# Designing a minibinder against a sugar phosphate isomerase

The surface this binder covers, on a sugar phosphate isomerase from Actinomycetes, is a largely helical patch of leucines and alanines, bordered by charged side chains and glycine-containing loops.

Target sequence: MTGKGALGNGWSADEAARAKLLAGVSAAEIAELYRYGDTHEKLAILKALELEDIEQAVGSHGTALIEDAIRTNDQRLLAAALGPYATKHLSRTAFRQAVLKCVFAGVPLAAVDGLPERADDELRRMMADFAAERRAAGRSVPVDLQPYLEG

Starting binder, 71 residues: RDLLSDDDLNEELMEEFFEAFEDIYDEFRKFRRRFRERNDDGENRREFIRELRKYFRLIHELFERFWEEFQ

Predicted complex (target, then binder):
């Protein structure tokens, strides 16, 4: 896994090749593949959404796919859902809630596409509230929140 | 031994990878074309999804072998 970074950082090369297969598959078939696929197959689909050909292939169904992934307890699916496609297609409210879910679930915030640029005042306030609640409860604050609490 | 260039070996390995991937992709395209010509019912669609998952696994296995040889 980590050693494959030399061949295709952020994406495994097999995920990129799978994306080429998806380009000729209908939106309904992609949705069924996601619904019945294993975690590895779901991850490949979610990562592929940032490609223009795949974005076009899923059409209006793409938002539903990432929302399904966000509802899961699987950290890998949650992180994959918050790629560049979510940056283009999730509402600001849905994005903020998804980021907060990452914080609660322990997903590293570095995995969220464009978070430093997308952390608006409201999201920063929500993060500060979370940190204050943890401190009041005598619990540690996740270290990856710190950049967003200082700004 | 040390007579082989790292650039030449890497280039040959990459060519082998692309050739193998092209073969898998060509077989997938033939399969997709055949299924598109059949009746669009639930059984046909389930069979298509099973085969699509098989090609996903073949691609994963190809990259696993490529990665191991690159090490």
């Amino acid at each position: 896994m980590t050693g494959k970074g030399a061949l295709g950082n952020g994406w495994s090369a097999d995920e990129a090749a799978r994306a080429k297969l998806l380009a000729g598959v209908s939106a309904a078939e992609i949705a069924e593949l996601y619904r019945y696929g294993d975690t590895h197959e779901k991850l490949a689909i979610l990562k592929a959404l940032e490609l223009e050909d795949i974005e076009q292939a899923v059409g209006s169904h793409g938002t539903a796919l990432i929302e399904d992934a966000i509802r899961t307890n699987d950290q890998r699916l949650l992180a994959a859902a918050l790629g560049p496609y979510a940056t283009k297609h999730l509402s600001r409210t849905a994005f903020r809630q998804a980021v907060l879910k990452c914080v609660f679930a322990g997903v590293p915030l570095a995995a969220v596409d464009g978070l430093p640029e997308r952390a608006d005042d409201e999201l920063r306030r929500m993060m500060a509230d979370f940190a204050a609640e943890r401190r009041a409860a005598g619990r540690s604050v996740p270290v990856d929140l710190q950049p967003y609490l200082e700004g | 031994r040390d007579l082989l260039s790292d650039d030449d070996l890497n280039e040959e390995l990459m060519e082998e990878f692309f050739e193998a991937f092209e073969d898998i992709y060509d077989e997938f395209r033939k399969f997709r074309r055949r299924f598109r010509e059949r009746n669009d019912d639930g059984e046909n669609r389930r069979e298509f999804i099973r085969e699509l998952r098989k090609y996903f696994r073949l691609i994963h296995e190809l990259f696993e072998r490529f990665w191991e040889e690159f090490q």

All structures and binding changes described here are computational predictions rather than experimental observations.

Target residues are always labelled as such, and all others belong to the binder. In the starting design, our first lead, helix 1 lays Phe21, Tyr25 and Phe28 across target Ala17, Lys20 and Leu21. Helix 2 sets Phe56 among target Leu21, Leu22 and Leu33, with Leu52 and Ile59 on either side. Arg36, Arg45 and Arg53 pair with target glutamates. Each variant is built on the current lead and compared with it.

1. Arg45Ser/Phe56Trp/Trp67Phe renders the binder less potent in predicted binding. Trp56 keeps the phenylalanine's neighbours and extends to target Ala44 and Ile45. However, Ser45 gives up the salt bridge to target Glu32, and Phe67 no longer reaches target Lys4. Any of the three mutations could be responsible, and the starting design remains the lead.

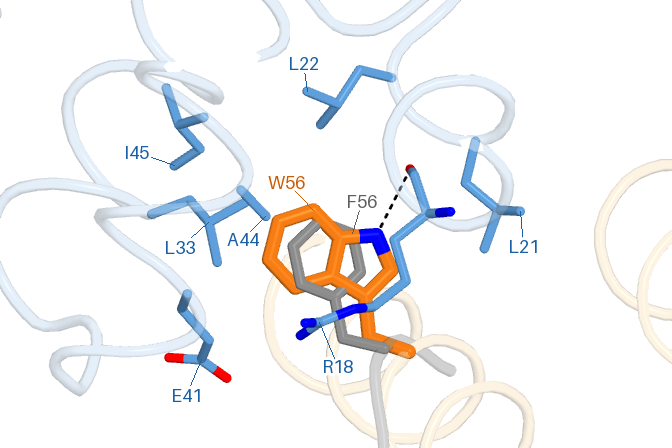
Phe56Trp, with the old side chain in gray, the new one in orange and target residues, including Leu21, Leu22 and Leu33, in blue. These views use one predicted model apiece and draw its polar contacts as dashes; the description keeps to bonds found in a majority of the models.

2. In the Arg32Lys/Ile59Leu/Glu64Pro variant, the modelled interaction is greatly weakened, and no reliable complex emerges. In the lead, Arg32 touches target Gly24 and Ile59 lies along target Asp14, Ala17, Arg18 and Leu21. Glu64 has no lasting contact, but proline lacks the backbone hydrogen a helix needs and may distort helix 2.

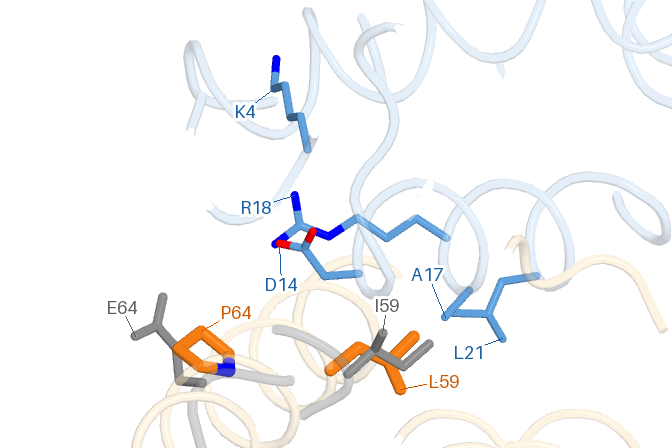
Ile59Leu/Glu64Pro, shown with target Asp14, Ala17, Arg18 and Leu21.

3. Where Phe56Glu/Phe66Leu/Trp67Leu is made, predicted affinity falls steeply, and the binder cannot be placed with confidence. Phe66 has no steady partner to lose, while Trp67 normally rests on target Lys4. The likeliest culprit is Glu56, since burying a carboxylate among leucines and beside target Glu41 should be costly.

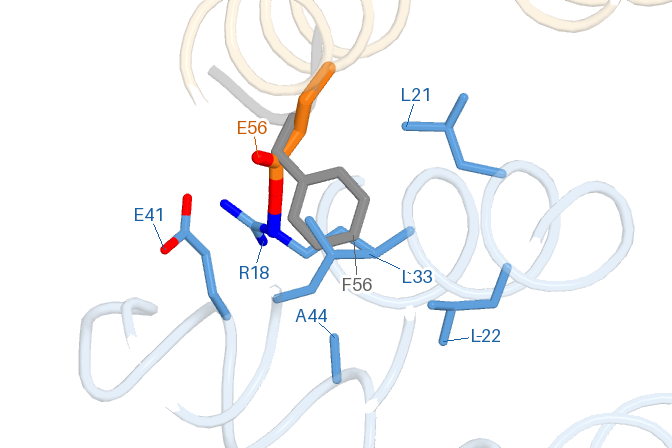
Phe56Glu, shown with target Leu21, Leu22, Leu33 and Glu41.

4. Once Arg57Lys/Phe70Trp is in the sequence, expected affinity is about the same. Position 57 stays positive and makes no stable contact in either form. Trp70, in the terminal loop, loses the phenylalanine's contact with target Leu7, which suggests that this contact contributes little. The lead is unchanged.

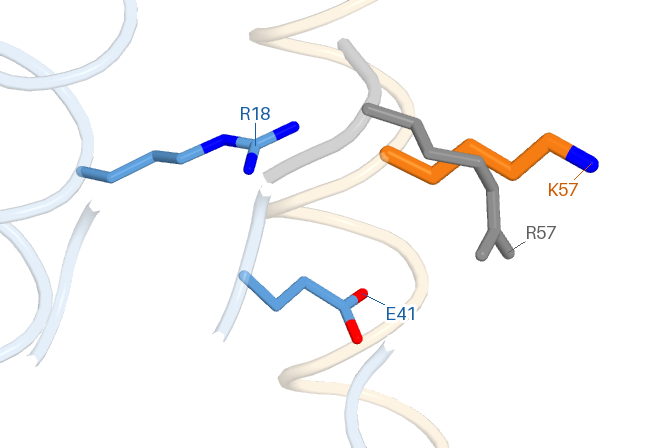
Arg57Lys, shown with target Arg18 and Glu41.

5. Phe56Asp/His60Leu makes the binder far less potent in the prediction and leaves its position uncertain. Aspartate again offers a negative charge to the target's leucine cluster, and Leu60 cannot reproduce the histidine's hydrogen bond to target Asp14. The parallel with variant 3 points toward position 56, without isolating it.

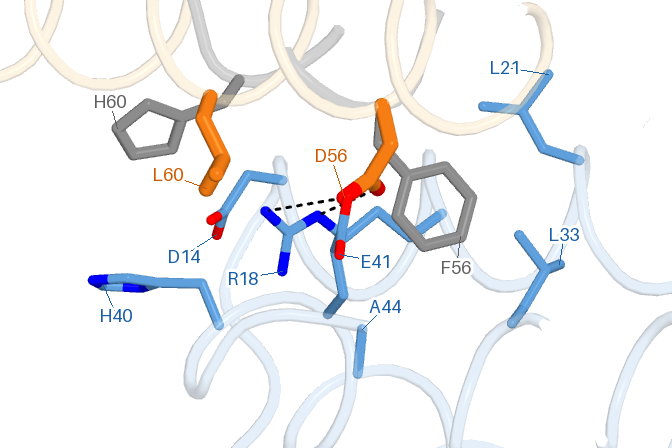
Phe56Asp/His60Leu, with target Asp14, Arg18, Leu21 and Glu41.

6. In the Arg45Ala/Phe48Val variant, the computed interaction is weakened, with no dependable structure to inspect. Alanine cannot form the arginine's salt bridge to target Glu32, and valine may be too short to cover target Val25 and Glu29 as Phe48 does.

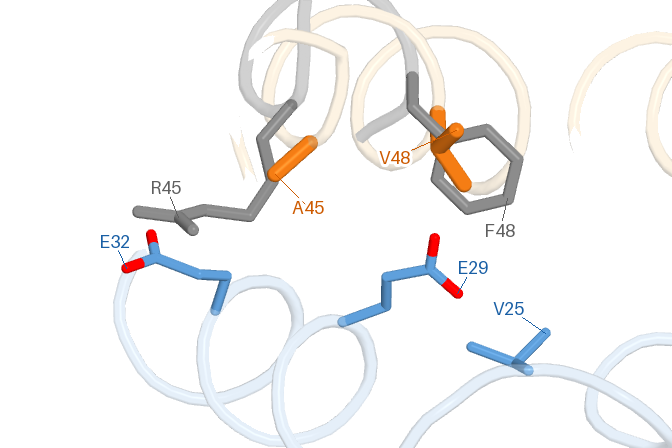
Arg45Ala/Phe48Val, with target Val25, Glu29 and Glu32.

7. Where Arg36Tyr/Phe63Trp is made, predicted affinity climbs sharply. Tyr36 replaces a salt bridge to target Glu29 with a hydrogen bond and packing against the same residue. Trp63 keeps target Ala13 and Asp14 under a larger ring, and Phe17 and Phe18 now join it there, although Arg45 loses its salt bridge. Better packing at both ends of the patch may explain the gain. This variant becomes the current lead.

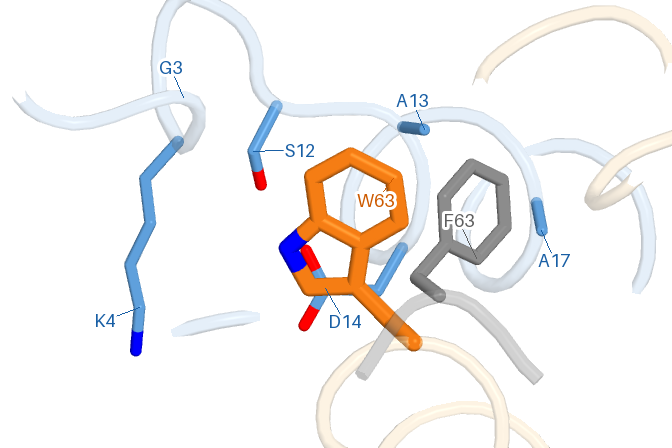
Phe63Trp, with target Lys4, Ser12, Ala13 and Asp14.

8. With Phe48Leu/Phe56Trp in the sequence, modelled affinity is lower. Leu48 still meets target Glu29, while Trp56 retains the leucine cluster and exchanges target Ala44 for target Ile45. Phe28 and Arg32 both lose target Val25. Tryptophan at 56 has now appeared in two setbacks, so its bulk may disturb the surrounding fit. Neither mutation is kept.

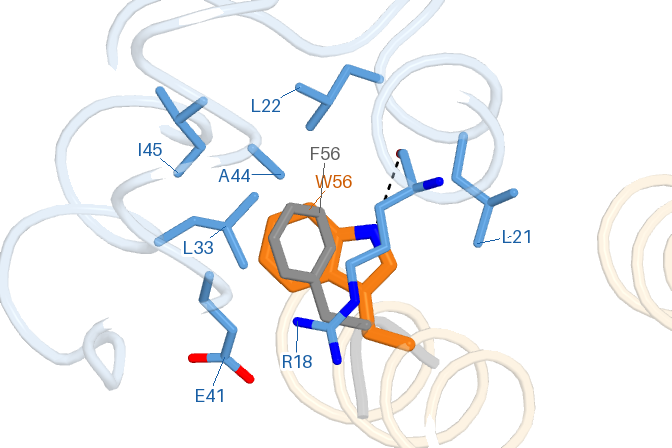
Phe56Trp among target Leu21, Leu22, Leu33, Ala44 and Ile45.

9. Phe28Tyr/Trp63Tyr renders the binder more potent in predicted binding. Tyr28 lets go of target Val25 but stays on target Leu21 and adds a hydrogen bond to its backbone. Tyr63 still covers target Ala13 and Asp14, reaches target Ser12 and bonds to the backbone of target Lys4. Asn10 and Met14 also engage target Gly5. Combining ring packing with backbone hydrogen bonds plausibly helps, and both mutations enter the lead.

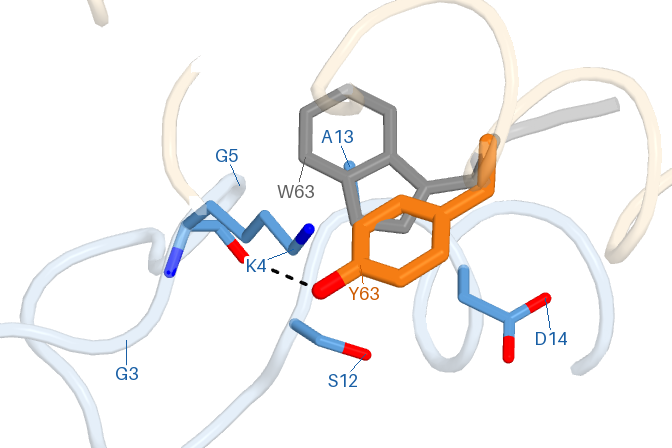
Trp63Tyr, with target Lys4, Ser12, Ala13 and Asp14.

10. In the Leu9Val/Tyr63Phe/Trp67Phe variant, the predicted interaction is much weaker, and no trustworthy arrangement is found. Phe63 lacks the tyrosine's hydroxyl, and Phe67 shrinks the ring that covers target Lys4, Gly5 and Ala13. Leu9 has no steady target contact, though valine is less suited to a helix. These contacts do not establish why the loss is so large.

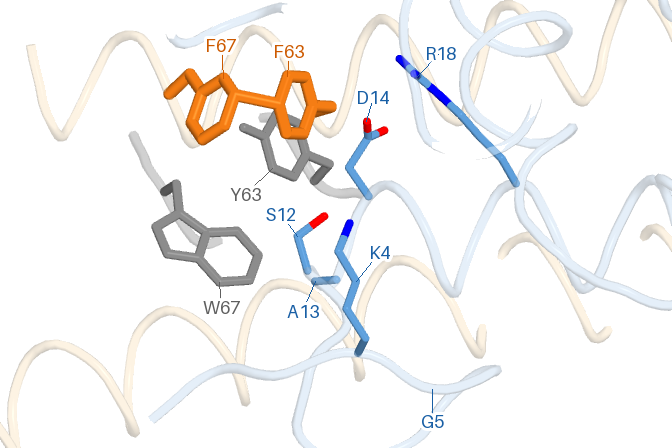
Tyr63Phe/Trp67Phe, with target Lys4, Gly5, Ala13 and Asp14.

11. Where Phe17Leu/Tyr28Leu/Arg32Ser is made, computed affinity drops heavily, and the binder's placement is unresolved. In the lead, Phe17 covers target Ala13 and Ala17, Tyr28 bonds to the backbone of target Leu21, and Arg32 to that of target Ala23 and Gly24. Shortening all three probably loosens much of helix 1.

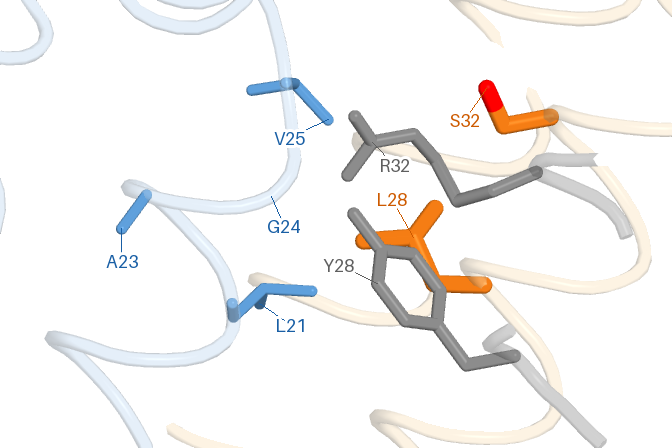
Tyr28Leu/Arg32Ser, with target Leu21, Ala23, Gly24 and Val25.

12. Once Tyr25Glu/Arg32Asp is introduced, expected affinity is lower. Glu25 keeps target Leu21 but loses the tyrosine's contact with target Lys20, despite their opposite charges. Asp32 gives up the hydrogen bonds to target Ala23 and Gly24, presumably because a short carboxylate cannot donate to backbone carbonyls as arginine can.

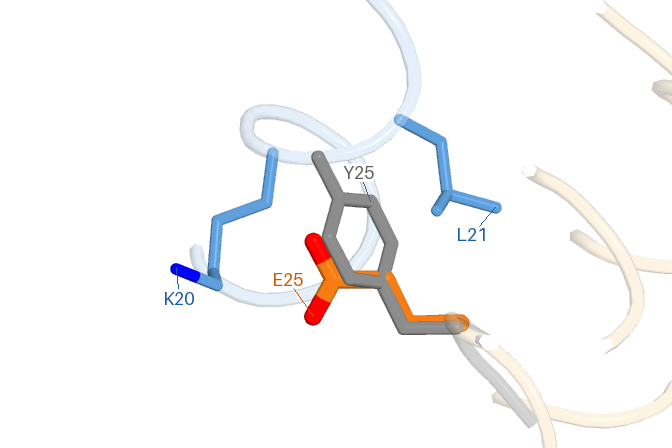
Tyr25Glu beside target Lys20 and Leu21.

13. Phe17Leu/Ile59Met leaves the binder far less potent in modelled binding. Met59 preserves the isoleucine's contacts with target Ala17, Arg18 and Leu21. Leu17, however, only grazes target Ala13 and leaves target Ala17, while Asn10 and Met14 also lose contacts. Together with variant 11, this suggests that the target's small alanines call for a large ring at 17, although methionine may share the blame.

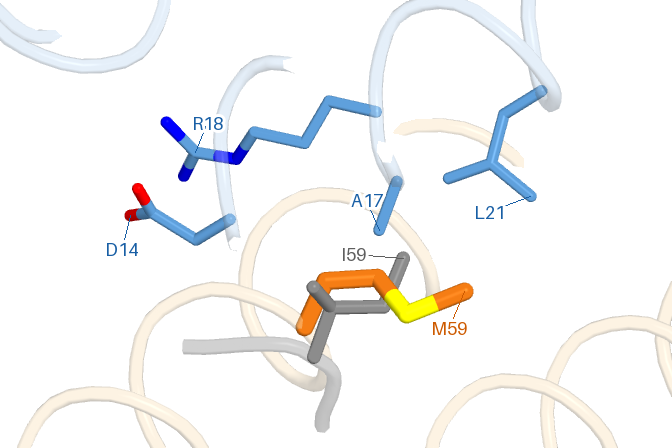
Ile59Met, with target Asp14, Ala17, Arg18 and Leu21.

14. In the His60Gly/Tyr63Phe/Trp67Phe variant, the predicted interaction is strengthened. Positions 60 and 63 lose their hydrogen bonds to target Asp14 and Lys4, and Gly60 only brushes target Arg18. Phe63 covers target Gly5, Ala13 and Asp14, and Phe67 keeps target Lys4 and Gly5. Elsewhere, Phe56 gains target Ile45, and Arg57 takes over from Arg53 in pairing with target Glu41. The same two phenylalanines appear in variant 10, so their accompanying mutation matters; removing the histidine may let helix 2 settle differently. This becomes the current lead.

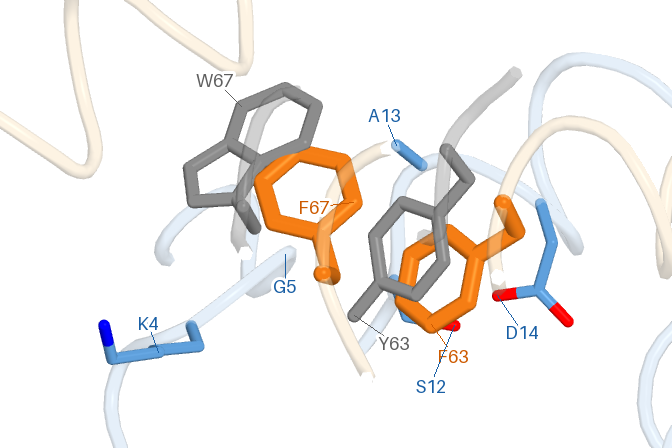
Tyr63Phe/Trp67Phe, with target Lys4, Gly5, Ser12, Ala13 and Asp14.

15. Where Leu52Ile/Phe56Arg/Ile59His is made, predicted affinity plunges, and no convincing complex forms. In the lead, these positions make a nonpolar ridge running from target Val25 and Leu33 to target Ala17 and Arg18. Charged arginine and polar histidine are probably poor substitutes on such a ridge, even with target Glu41 nearby.

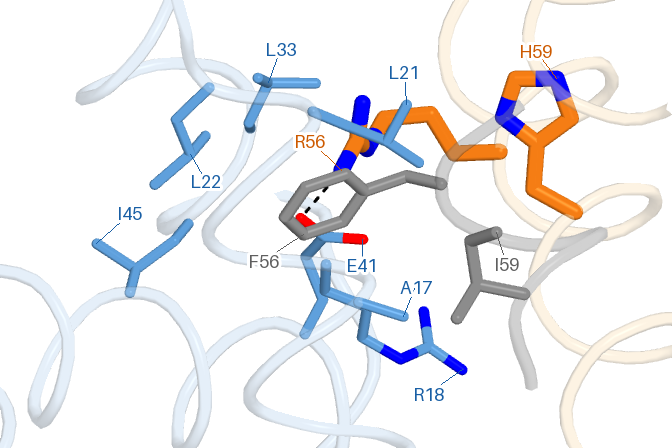
Phe56Arg/Ile59His, with target Ala17, Arg18, Leu21, Leu33 and Glu41.

16. With Phe21Tyr/Leu52Phe/Arg53Met in place, computed affinity is lower. Phe52 adds target Leu21 and Leu22 to the leucine's contacts, but Tyr21 leaves target Leu21 and merely skims target Ala17 and Lys20. Met53 keeps target Leu33 and loses target Tyr36. Asn10 and Met14 also lose target Gly5, so the added bulk may be displacing helix 1.

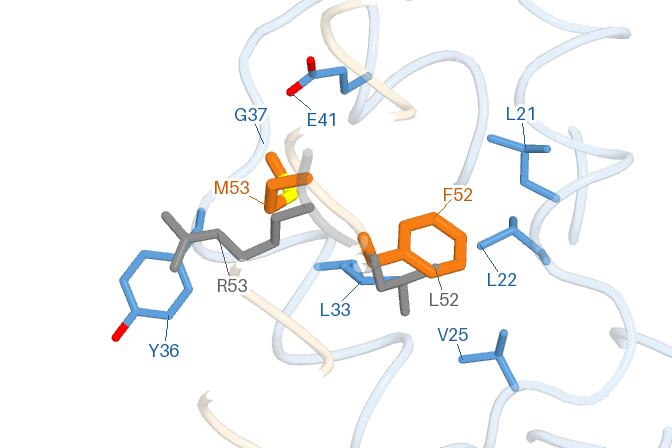
Leu52Phe/Arg53Met, with target Leu21, Leu22, Val25, Leu33 and Tyr36.

17. Arg45Ser/Ile49Val leaves the binder about equally potent in predicted binding. Unlike in variant 1, Arg45 has no salt bridge to lose, and Ser45 finds a hydrogen bond to target Glu29. Val49 retains target Glu29 and Glu32 and adds target Leu33. This edge appears to tolerate smaller residues, but the lead stays as it is.

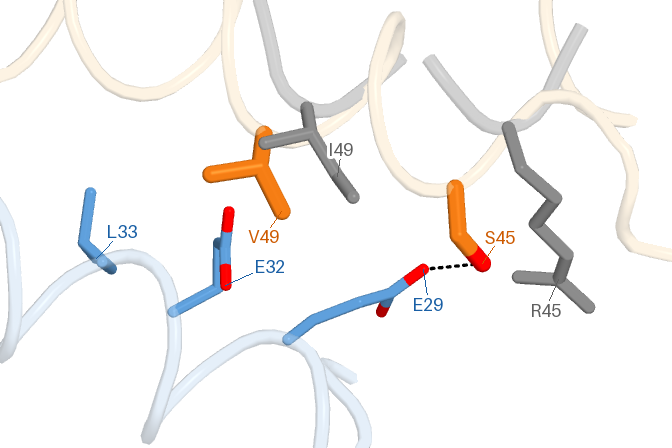
Arg45Ser/Ile49Val, with target Glu29, Glu32 and Leu33.

18. In the Leu52Ser/Phe56Met variant, the modelled interaction is severely weakened, and the binder shifts on the target. Ser52 loses target Val25 and hardly reaches target Leu33. Met56 holds target Arg18, Leu21 and Glu41 but releases target Leu22, Leu33 and Ile45. A small polar residue and a flexible chain seem unable to fill this hydrophobic centre.

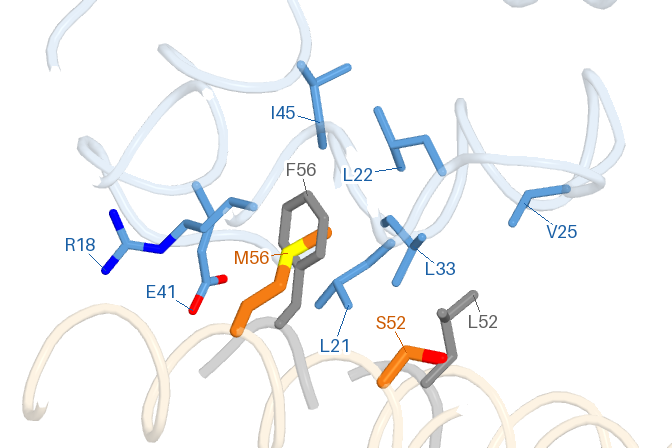
Leu52Ser/Phe56Met, with target Leu21, Leu22, Val25, Leu33 and Ile45.

19. Where Phe18Leu/Phe63Ile/Phe70His is made, expected affinity declines. Leu18 no longer meets target Leu7 or Ala13, Ile63 keeps target Ala13 and Asp14 but loses target Gly5, and His70 leaves target Lys4. The phenylalanines together probably provide the breadth needed to cover the target's N-terminal loop.

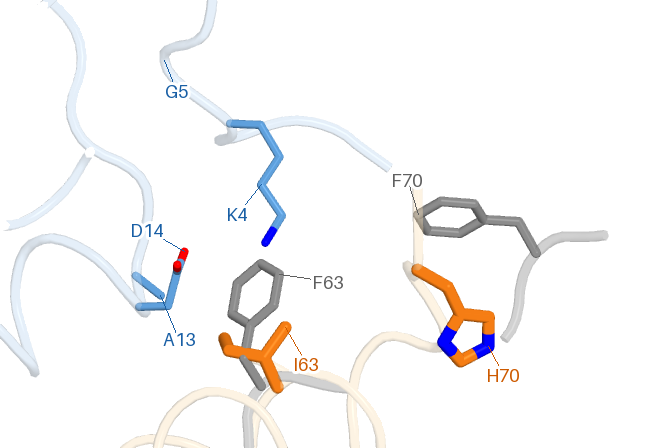
Phe63Ile/Phe70His, with target Lys4, Gly5, Ala13 and Asp14.

The best design overall is variant 14, which has a confidently modelled interface and is predicted to bind far better than the start. It carries Phe28Tyr/Arg36Tyr/His60Gly/Trp67Phe, with position 63 back at its original phenylalanine.

Final sequence: RDLLSDDDLNEELMEEFFEAFEDIYDEYRKFRRRFYERNDDGENRREFIRELRKYFRLIGELFERFFEEFQ

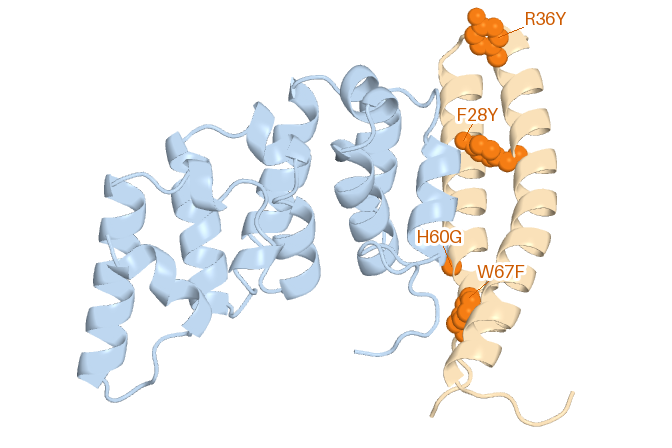
The final complex, with the target in pale blue, the binder in pale orange and side chains that differ from the start as orange spheres.

For this target, the predictions favor a nonpolar centre on helix 2: Phe56 among target Leu21, Leu22 and Leu33, flanked by Leu52 and Ile59. On helix 1 they favor aromatic rings at 17, 18, 21 and 25, with Asn10, Tyr28 and Arg32 hydrogen bonding to the target's backbone. Rings at 63 and 67 cover the region around target Gly5 and Ala13, and the preferred ring depends on the rest of the sequence. Arg57 supplies a partner for target Glu41. The binder's Tyr36 and Gly60 each arrive with a predicted gain, but neither is tested alone or holds a firm contact in the final model.

The predictions argue most strongly against a charge of either sign at 56. They also disfavor variants with tryptophan or methionine there, serine or phenylalanine at 52, leucine at 17, acids at 25 and 32, or proline within helix 2. Because every variant combines mutations, these preferences are inferences, firmest where several variants agree.